Interviewer: The target is a DUF7079 family protein from Pseudomonadaceae, with this sequence: MDQDHAKIRLVLSQVFVDTEIDYRSIAAQLGTADCRLLKEIFFEEVAPVCYPNLRAPVPPVWTIFDAQWLQAEIANRLARRRRSACAAIKDKILSSYLRLAFSEEWRRLEAELGHGYEK

The starting design is a 63-residue minibinder: DITTLAYIHIILEILYRIYYFYNKAKNEKDPEKKDLYIRAVIRDLDRLASNTRLFFEYLIANA

This is the structural model for those sequences.
Amino acid sequence: MDQDHAKIRLVLSQVFVDTEIDYRSIAAQLGTADCRLLKEIFFEEVAPVCYPNLRAPVPPVWTIFDAQWLQAEIANRLARRRRSACAAIKDKILSSYLRLAFSEEWRRLEAELGHGYEK
Amino acid sequence: DITTLAYIHIILEILYRIYYFYNKAKNEKDPEKKDLYIRAVIRDLDRLASNTRLFFEYLIANA
Repeated sequence: MDQDHAKIRLVLSQVFVDTEIDYRSIAAQLGTADCRLLKEIFFEEVAPVCYPNLRAPVPPVWTIFDAQWLQAEIANRLARRRRSACAAIKDKILSSYLRLAFSEEWRRLEAELGHGYEK
Repeated sequence: DITTLAYIHIILEILYRIYYFYNKAKNEKDPEKKDLYIRAVIRDLDRLASNTRLFFEYLIANA
């Protein structure tokens, strides 16, 4: 298990809560991680699992994702993608949709990552 | 095309969430919960603005 990868997943999940997003705080927790790697983890692993929170509001406002739940759901989705061509196609379509729907959120995070690297 | 349908779906979904959280805020008596619902509306208004702009830019680029 890659503990840095699991932490990155959890930190990125904060983009999908129901309240205002503190992009600077999220970027600070990601540290010096490679921006291209972060983008792939964001759109291919985290967003597919977490974006349903933003589709179907729940009675209480959701402000945090459970770390263990997040890892298990990502693992289940990746395993399903490997076992089923239908699931892989659905996930590719979903990824295209998510890159469209959350492009501005990523851009804002990316800006804070670049800001954090200023000398 | 499929991208146009995607944007329409995104925008409609955001509008539904805004209506939902607005009604929750309007009916909520607990000031702390009411504030959380208002913040959710504000977040979704920002998403609406962003996705509407991106949609319009897409339409112009593909006109």

Where do they meet?

Designer: Two binder helices cover a target helix bearing Y97, L100, A101, E104, E105 and R108, along with target loops around V17 to I21 and L54 to V61. Structures and outcomes alike are computed predictions, with no assay behind them.

Interviewer: The starting design is our baseline. What comes of changing the binder's Y to L at position 7, Y to S at 16 and Y to F at 20?

Designer: That mutant ranks worse. In the baseline, Y7 rests on the target's L100 and Y20 on its P57, which Y16 only grazes. The mutant has no reliable modelled pose, so its contacts cannot say which change is responsible.

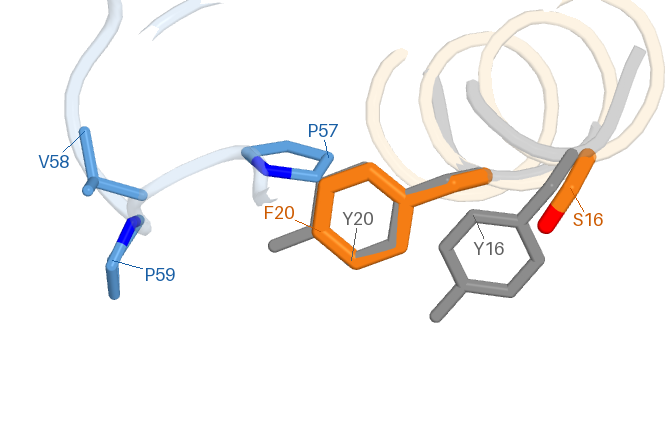
Y to F at 20 and Y to S at 16, overlaid on the baseline pose near target P57, V58 and P59, with old side chains gray, new ones orange and target residues blue. These views use one predicted model apiece and draw its polar contacts as dashes; the text counts only contacts that most of the models share.

Interviewer: And E to S at position 13, Y to T at 16 and R to Q at 53?

Designer: The ranking hardly moves. Binder E13 has a salt bridge to target R55 and a hydrogen bond to Y97, whereas serine bonds to R55's backbone. T16 settles against target P57, and Q53 gives up a salt bridge to target E104. Neither bridge looks indispensable.

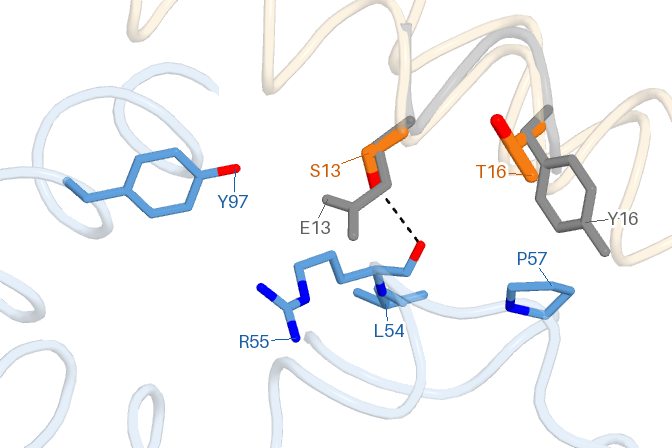
E to S at 13 and Y to T at 16, with target L54, R55, P57 and Y97.

Interviewer: What about R to K at position 53, alone?

Designer: Predicted binding is about the same. The arginine pairs with target E104 but also lies near the positive R107, while lysine makes no lasting contact. An attraction and a repulsion may be disappearing together.

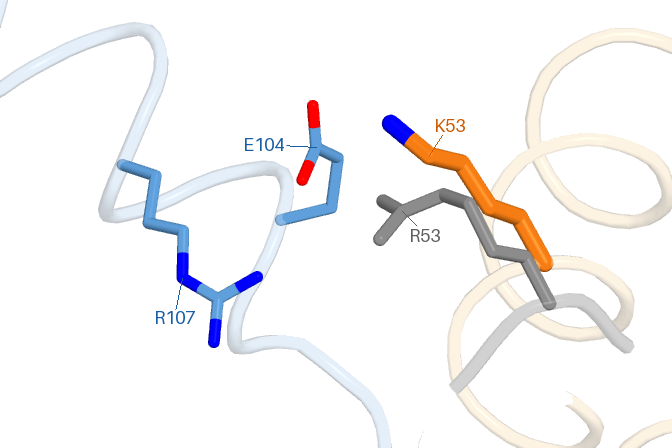
R to K at 53, beside target E104 and R107.

Interviewer: How about E to F at position 13 with R to I at 43?

Designer: The pair is predicted to impair binding, and no dependable pose emerges. Binder R43 hydrogen-bonds to the target backbone at V15 and V17 and pairs with E105. Hydrophobic side chains can replace neither those bonds nor E13's, though either change could be the cause.

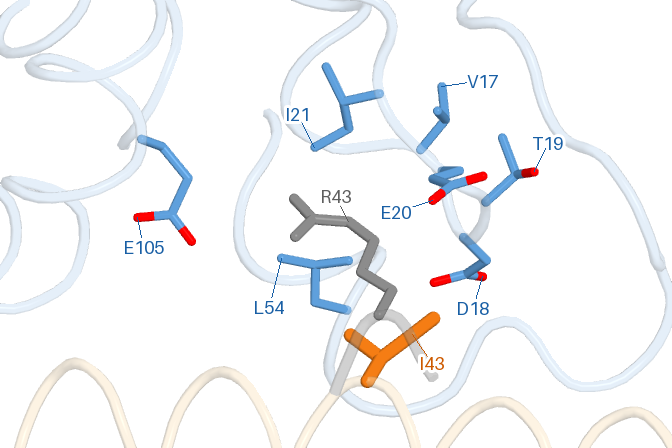
R to I at 43, near target V17 to I21, L54 and E105.

Interviewer: Take A to M at position 40 and S to N at 50.

Designer: They rank level with the baseline. Methionine packs against target D18, which alanine only brushes, and against V61. Asparagine keeps serine's contact with target E104 and adds a hydrogen bond to R108. But the binder's E13 loses its bond to Y97 and its R43 the bridge to E105, perhaps offsetting the gains.

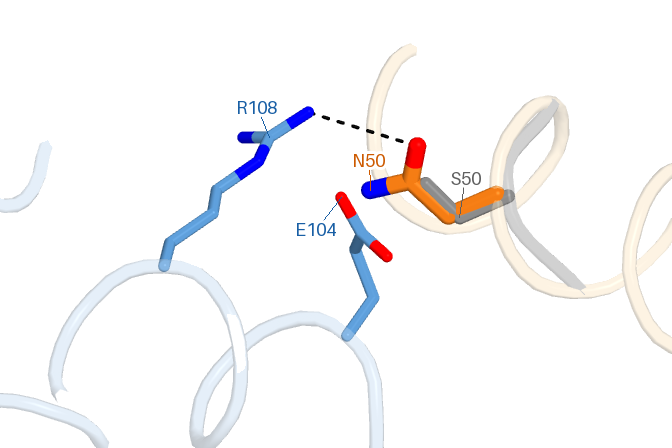
S to N at 50, with target E104 and R108.

Interviewer: What does L to E at the binder's position 54 do?

Designer: It ranks worse, with no trustworthy pose. The leucine only skims target S103, so lost contact explains little. A negative charge near target E104 could be unwelcome, but that is an inference.

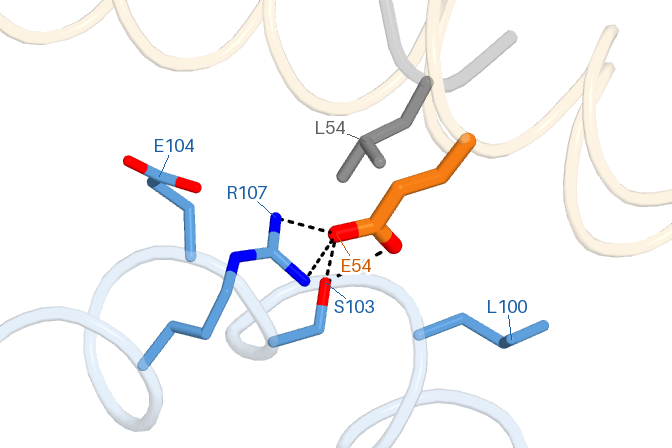
L to E at binder position 54, near target L100, S103, E104 and R107.

Interviewer: And T to Y at position 3?

Designer: There is no real difference in rank. Tyrosine lies against target L100, which threonine scarcely reaches, while binder F21 loses contact with target P57.

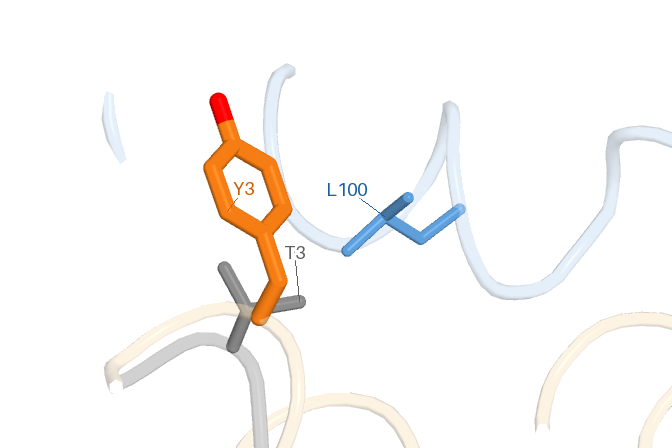
T to Y at 3, beside target L100.

Interviewer: How does Y to H at position 7 fare?

Designer: Predicted binding holds steady. Histidine rests on target L100 just as tyrosine does, so a smaller, more polar ring seems sufficient.

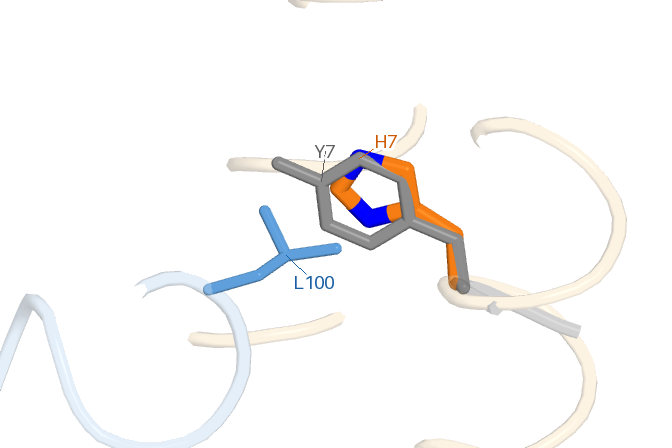
Y to H at 7, beside target L100.

Interviewer: What of Y to F at position 7 with F to W at 21?

Designer: This mutant is predicted to impair binding, and its placement is uncertain. The original rings contact target L100 and P57, respectively. Since position 7 tolerates histidine, I suspect tryptophan's bulk, but neither change appears alone.

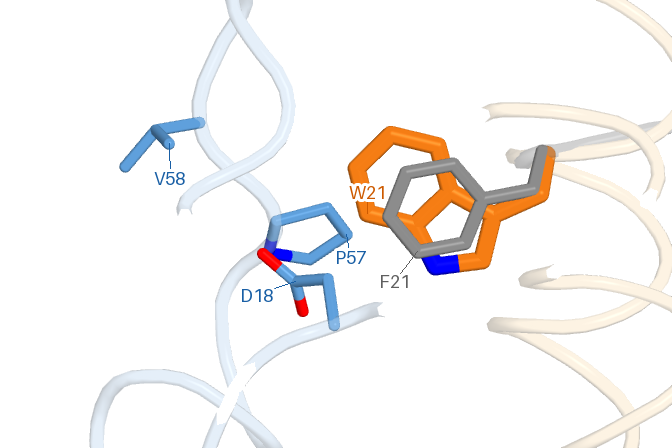
F to W at 21, overlaid on the baseline pose near target D18, P57 and V58.

Interviewer: And I to P at position 10?

Designer: It ranks worse and yields no convincing pose. Isoleucine nestles among target Y97, L100 and A101. Proline offers less hydrophobic reach and lacks the backbone hydrogen a helix needs, so both packing and fold may suffer.

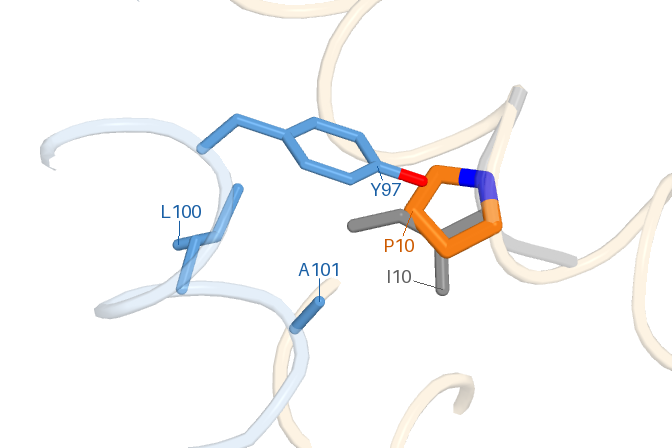
I to P at 10, overlaid on the baseline pose by target Y97, L100 and A101.

Interviewer: What happens with Y to F at position 37 and L to V at 54?

Designer: The ranking is essentially unchanged. Either ring covers target V61, suggesting the hydroxyl is dispensable. Valine, like leucine, only grazes the target near S103, and unlike the earlier glutamate it adds no charge. The starting design remains the baseline.

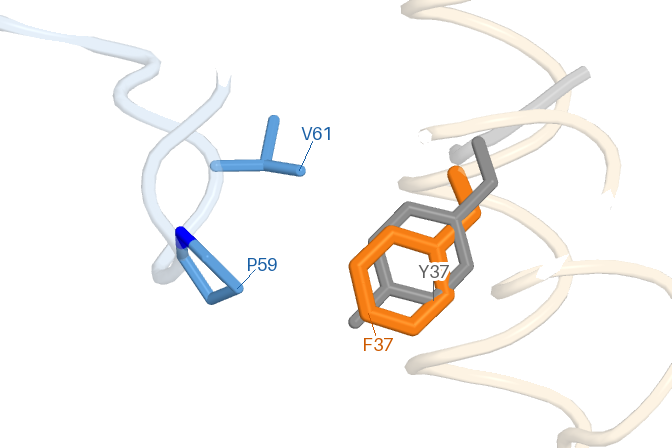
Y to F at 37, with target P59 and V61.

Interviewer: Consider E to T at position 13 with R to H at 43.

Designer: Together they are predicted to improve binding, and this becomes the baseline. Threonine still touches target R55, without the salt bridge or the bond to Y97. Histidine gives up arginine's backbone bonds and E105 bridge, and lies against target D18, T19 and I21. Binder R39 also gains a salt bridge to target E20. Compact polar side chains may fit these loops better, though the credit cannot be divided.

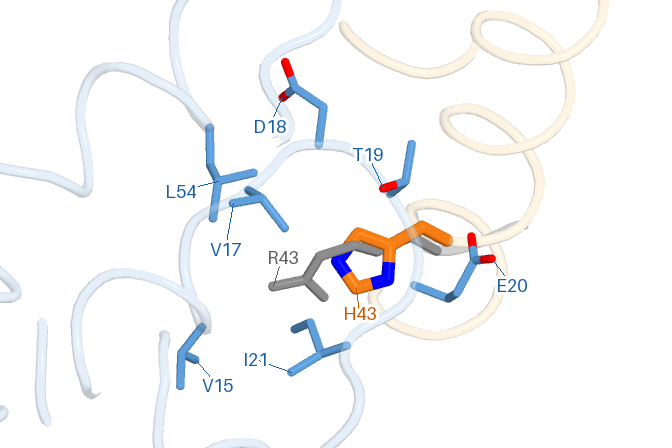
R to H at 43, among target V15, V17 to I21 and L54.

Interviewer: On that baseline, what about D to S at position 44?

Designer: It ranks far better and is carried forward. Neither residue makes steady contact with the target, so the effect appears indirect. The binder's T13 now meets target L54, its R17 meets P52 and its F21 meets D18, while some contacts elsewhere, including T3's with target L100, go. Removing a negative charge may help the binder settle against a site containing several acidic residues, but the contacts don't establish that.

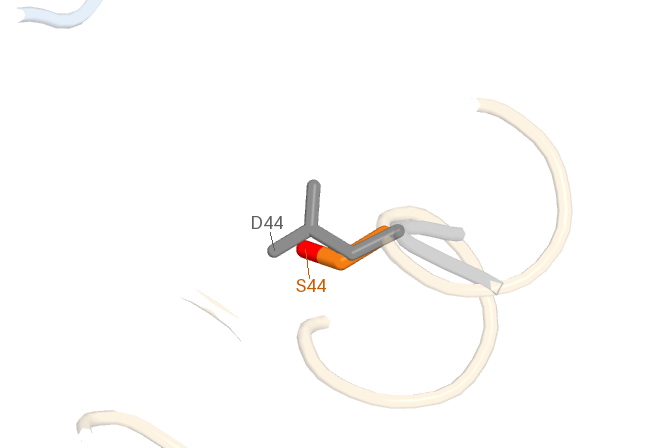
D to S at 44, with no target residue close enough to be drawn.

Interviewer: Then T to E at position 13, H to R at 43 and N to M at 51?

Designer: The mutant ranks far worse. The restored glutamate and arginine regain their salt bridges to target R55 and E105, and M51 packs against target A101, which asparagine only brushes. Yet binder F21 loses target D18 and V61, and binder R17 loses P52. The long side chains may disturb the fit, though methionine could share the blame.

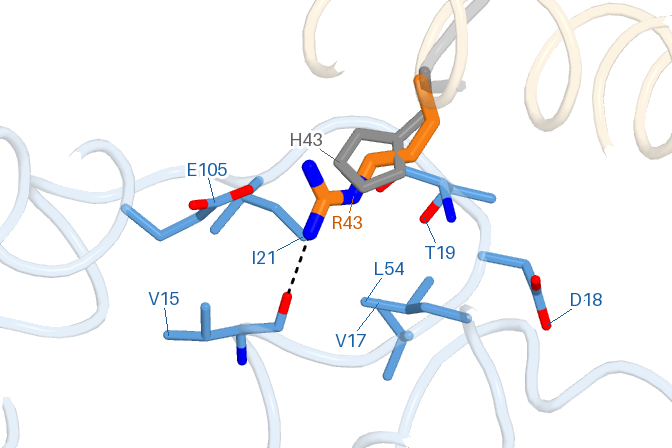
H to R at 43, near target V15, V17 to T19, I21 and E105.

Interviewer: How about Y to F at position 16 and Y to L at 20?

Designer: Predicted binding stays much as it is. Phenylalanine preserves the contact with target L54. Y20 only skirts target P57 and V58 in this baseline, so there is probably little to lose when leucine falls out of contact.

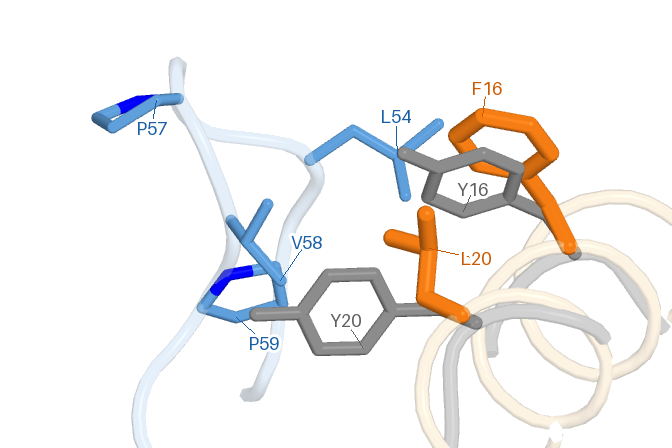
Y to L at 20 and Y to F at 16, near target L54 and P57 to P59.

Interviewer: And K to L at position 24, N to K at 27 and I to K at 42?

Designer: These are predicted to improve binding, and all three enter the baseline. None of the old residues holds a target contact, and of the new ones only L24 lightly touches target P60. Binder Y20 gains packing against target P57, while binder A40 loses D18. The added net positive charge might suit the acidic site, but the contacts leave the gain largely unexplained.

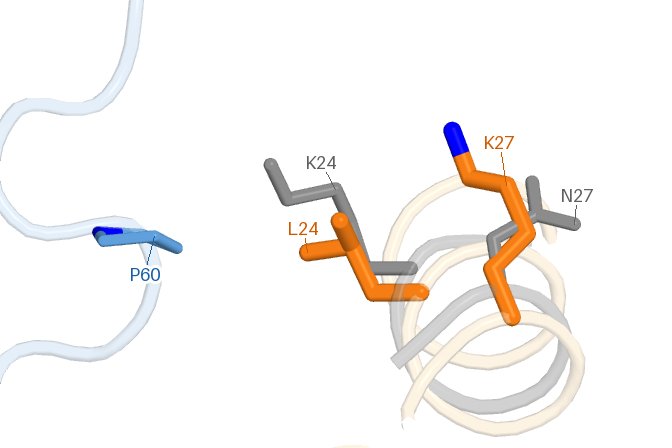
K to L at 24 and N to K at 27, with target P60.

Interviewer: What does I to N at position 10 do?

Designer: It is predicted to impair binding severely. Of isoleucine's target partners, Y97, L100 and A101, asparagine keeps only A101. Taken with the proline result, this suggests the patch needs a substantial hydrophobic side chain that suits a helix.

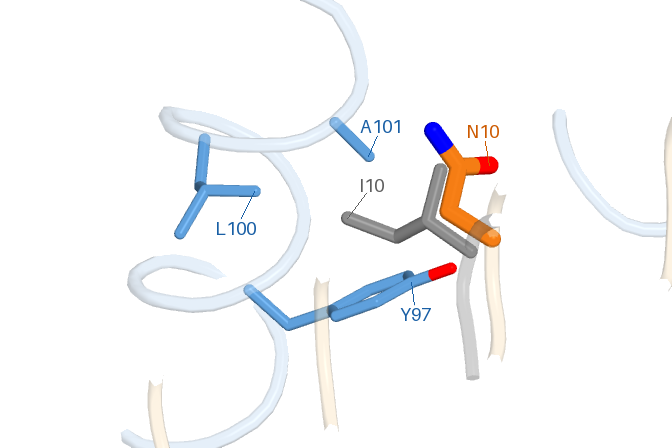
I to N at 10, facing target Y97, L100 and A101.

Interviewer: What about F to Y at position 21, A to V at 40 and R to F at 47?

Designer: That combination ranks far worse. Position 21 shifts from target D18 and V61 to P57 and P60, and position 40 from V61 to D18. Binder R47 hydrogen-bonds to target A101's backbone, touches F102 and pairs with E105. Phenylalanine instead lies against the charged E104, E105 and R108. That looks a poor chemical match, although no change is isolated.

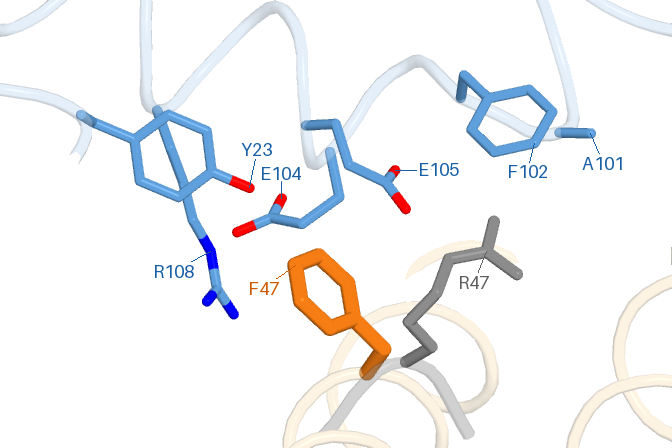
R to F at 47, near target A101, F102, E104, E105 and R108.

Interviewer: Which design comes out best overall?

Designer: The baseline carrying T13, L24, K27, K42, H43 and S44. It ranks far better than the start and has a confidently predicted interface. Its sequence is: DITTLAYIHIILTILYRIYYFYNLAKKEKDPEKKDLYIRAVKHSLDRLASNTRLFFEYLIANA

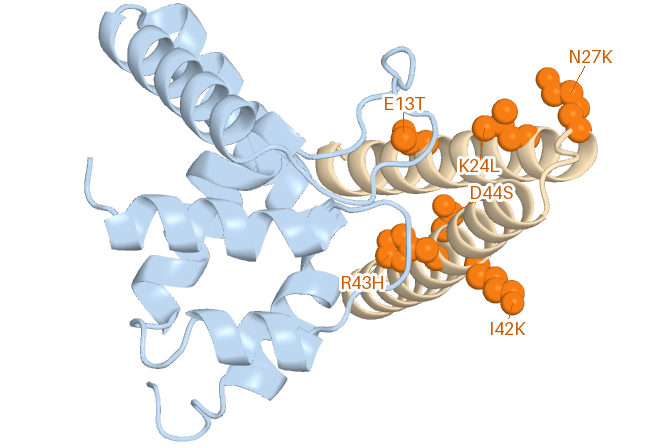
The final complex, with the target pale blue, the binder pale orange and side chains that differ from the start as orange spheres.

Interviewer: So what does this target want from a binder?

Designer: The predictions favor hydrophobic cover on the target's Y97, L100 and A101, centred on binder I10 and flanked by H9 and a ring at 7. Target V61 takes nonpolar contact from binder F21, L36, Y37 and A40, and target L54 from T13 and Y16.

Around the target's V17 to I21 loop they favor histidine at 43, which bonds to the backbone in the final model, alongside a small residue at 13. Salt bridges join binder R17, R39, D46 and R47 to target D18, E20, R108 and E105, respectively. Neutral serine at 44 brings the clearest gain from a single change, despite making no steady contact.

They argue against proline or asparagine at 10, aspartate at 44 and glutamate at the binder's 54. Less certainly, since the changes come in groups, they discourage larger rings at 21, replacing R47 with an aromatic, and restoring long charged side chains at 13 and 43 for the sake of their salt bridges.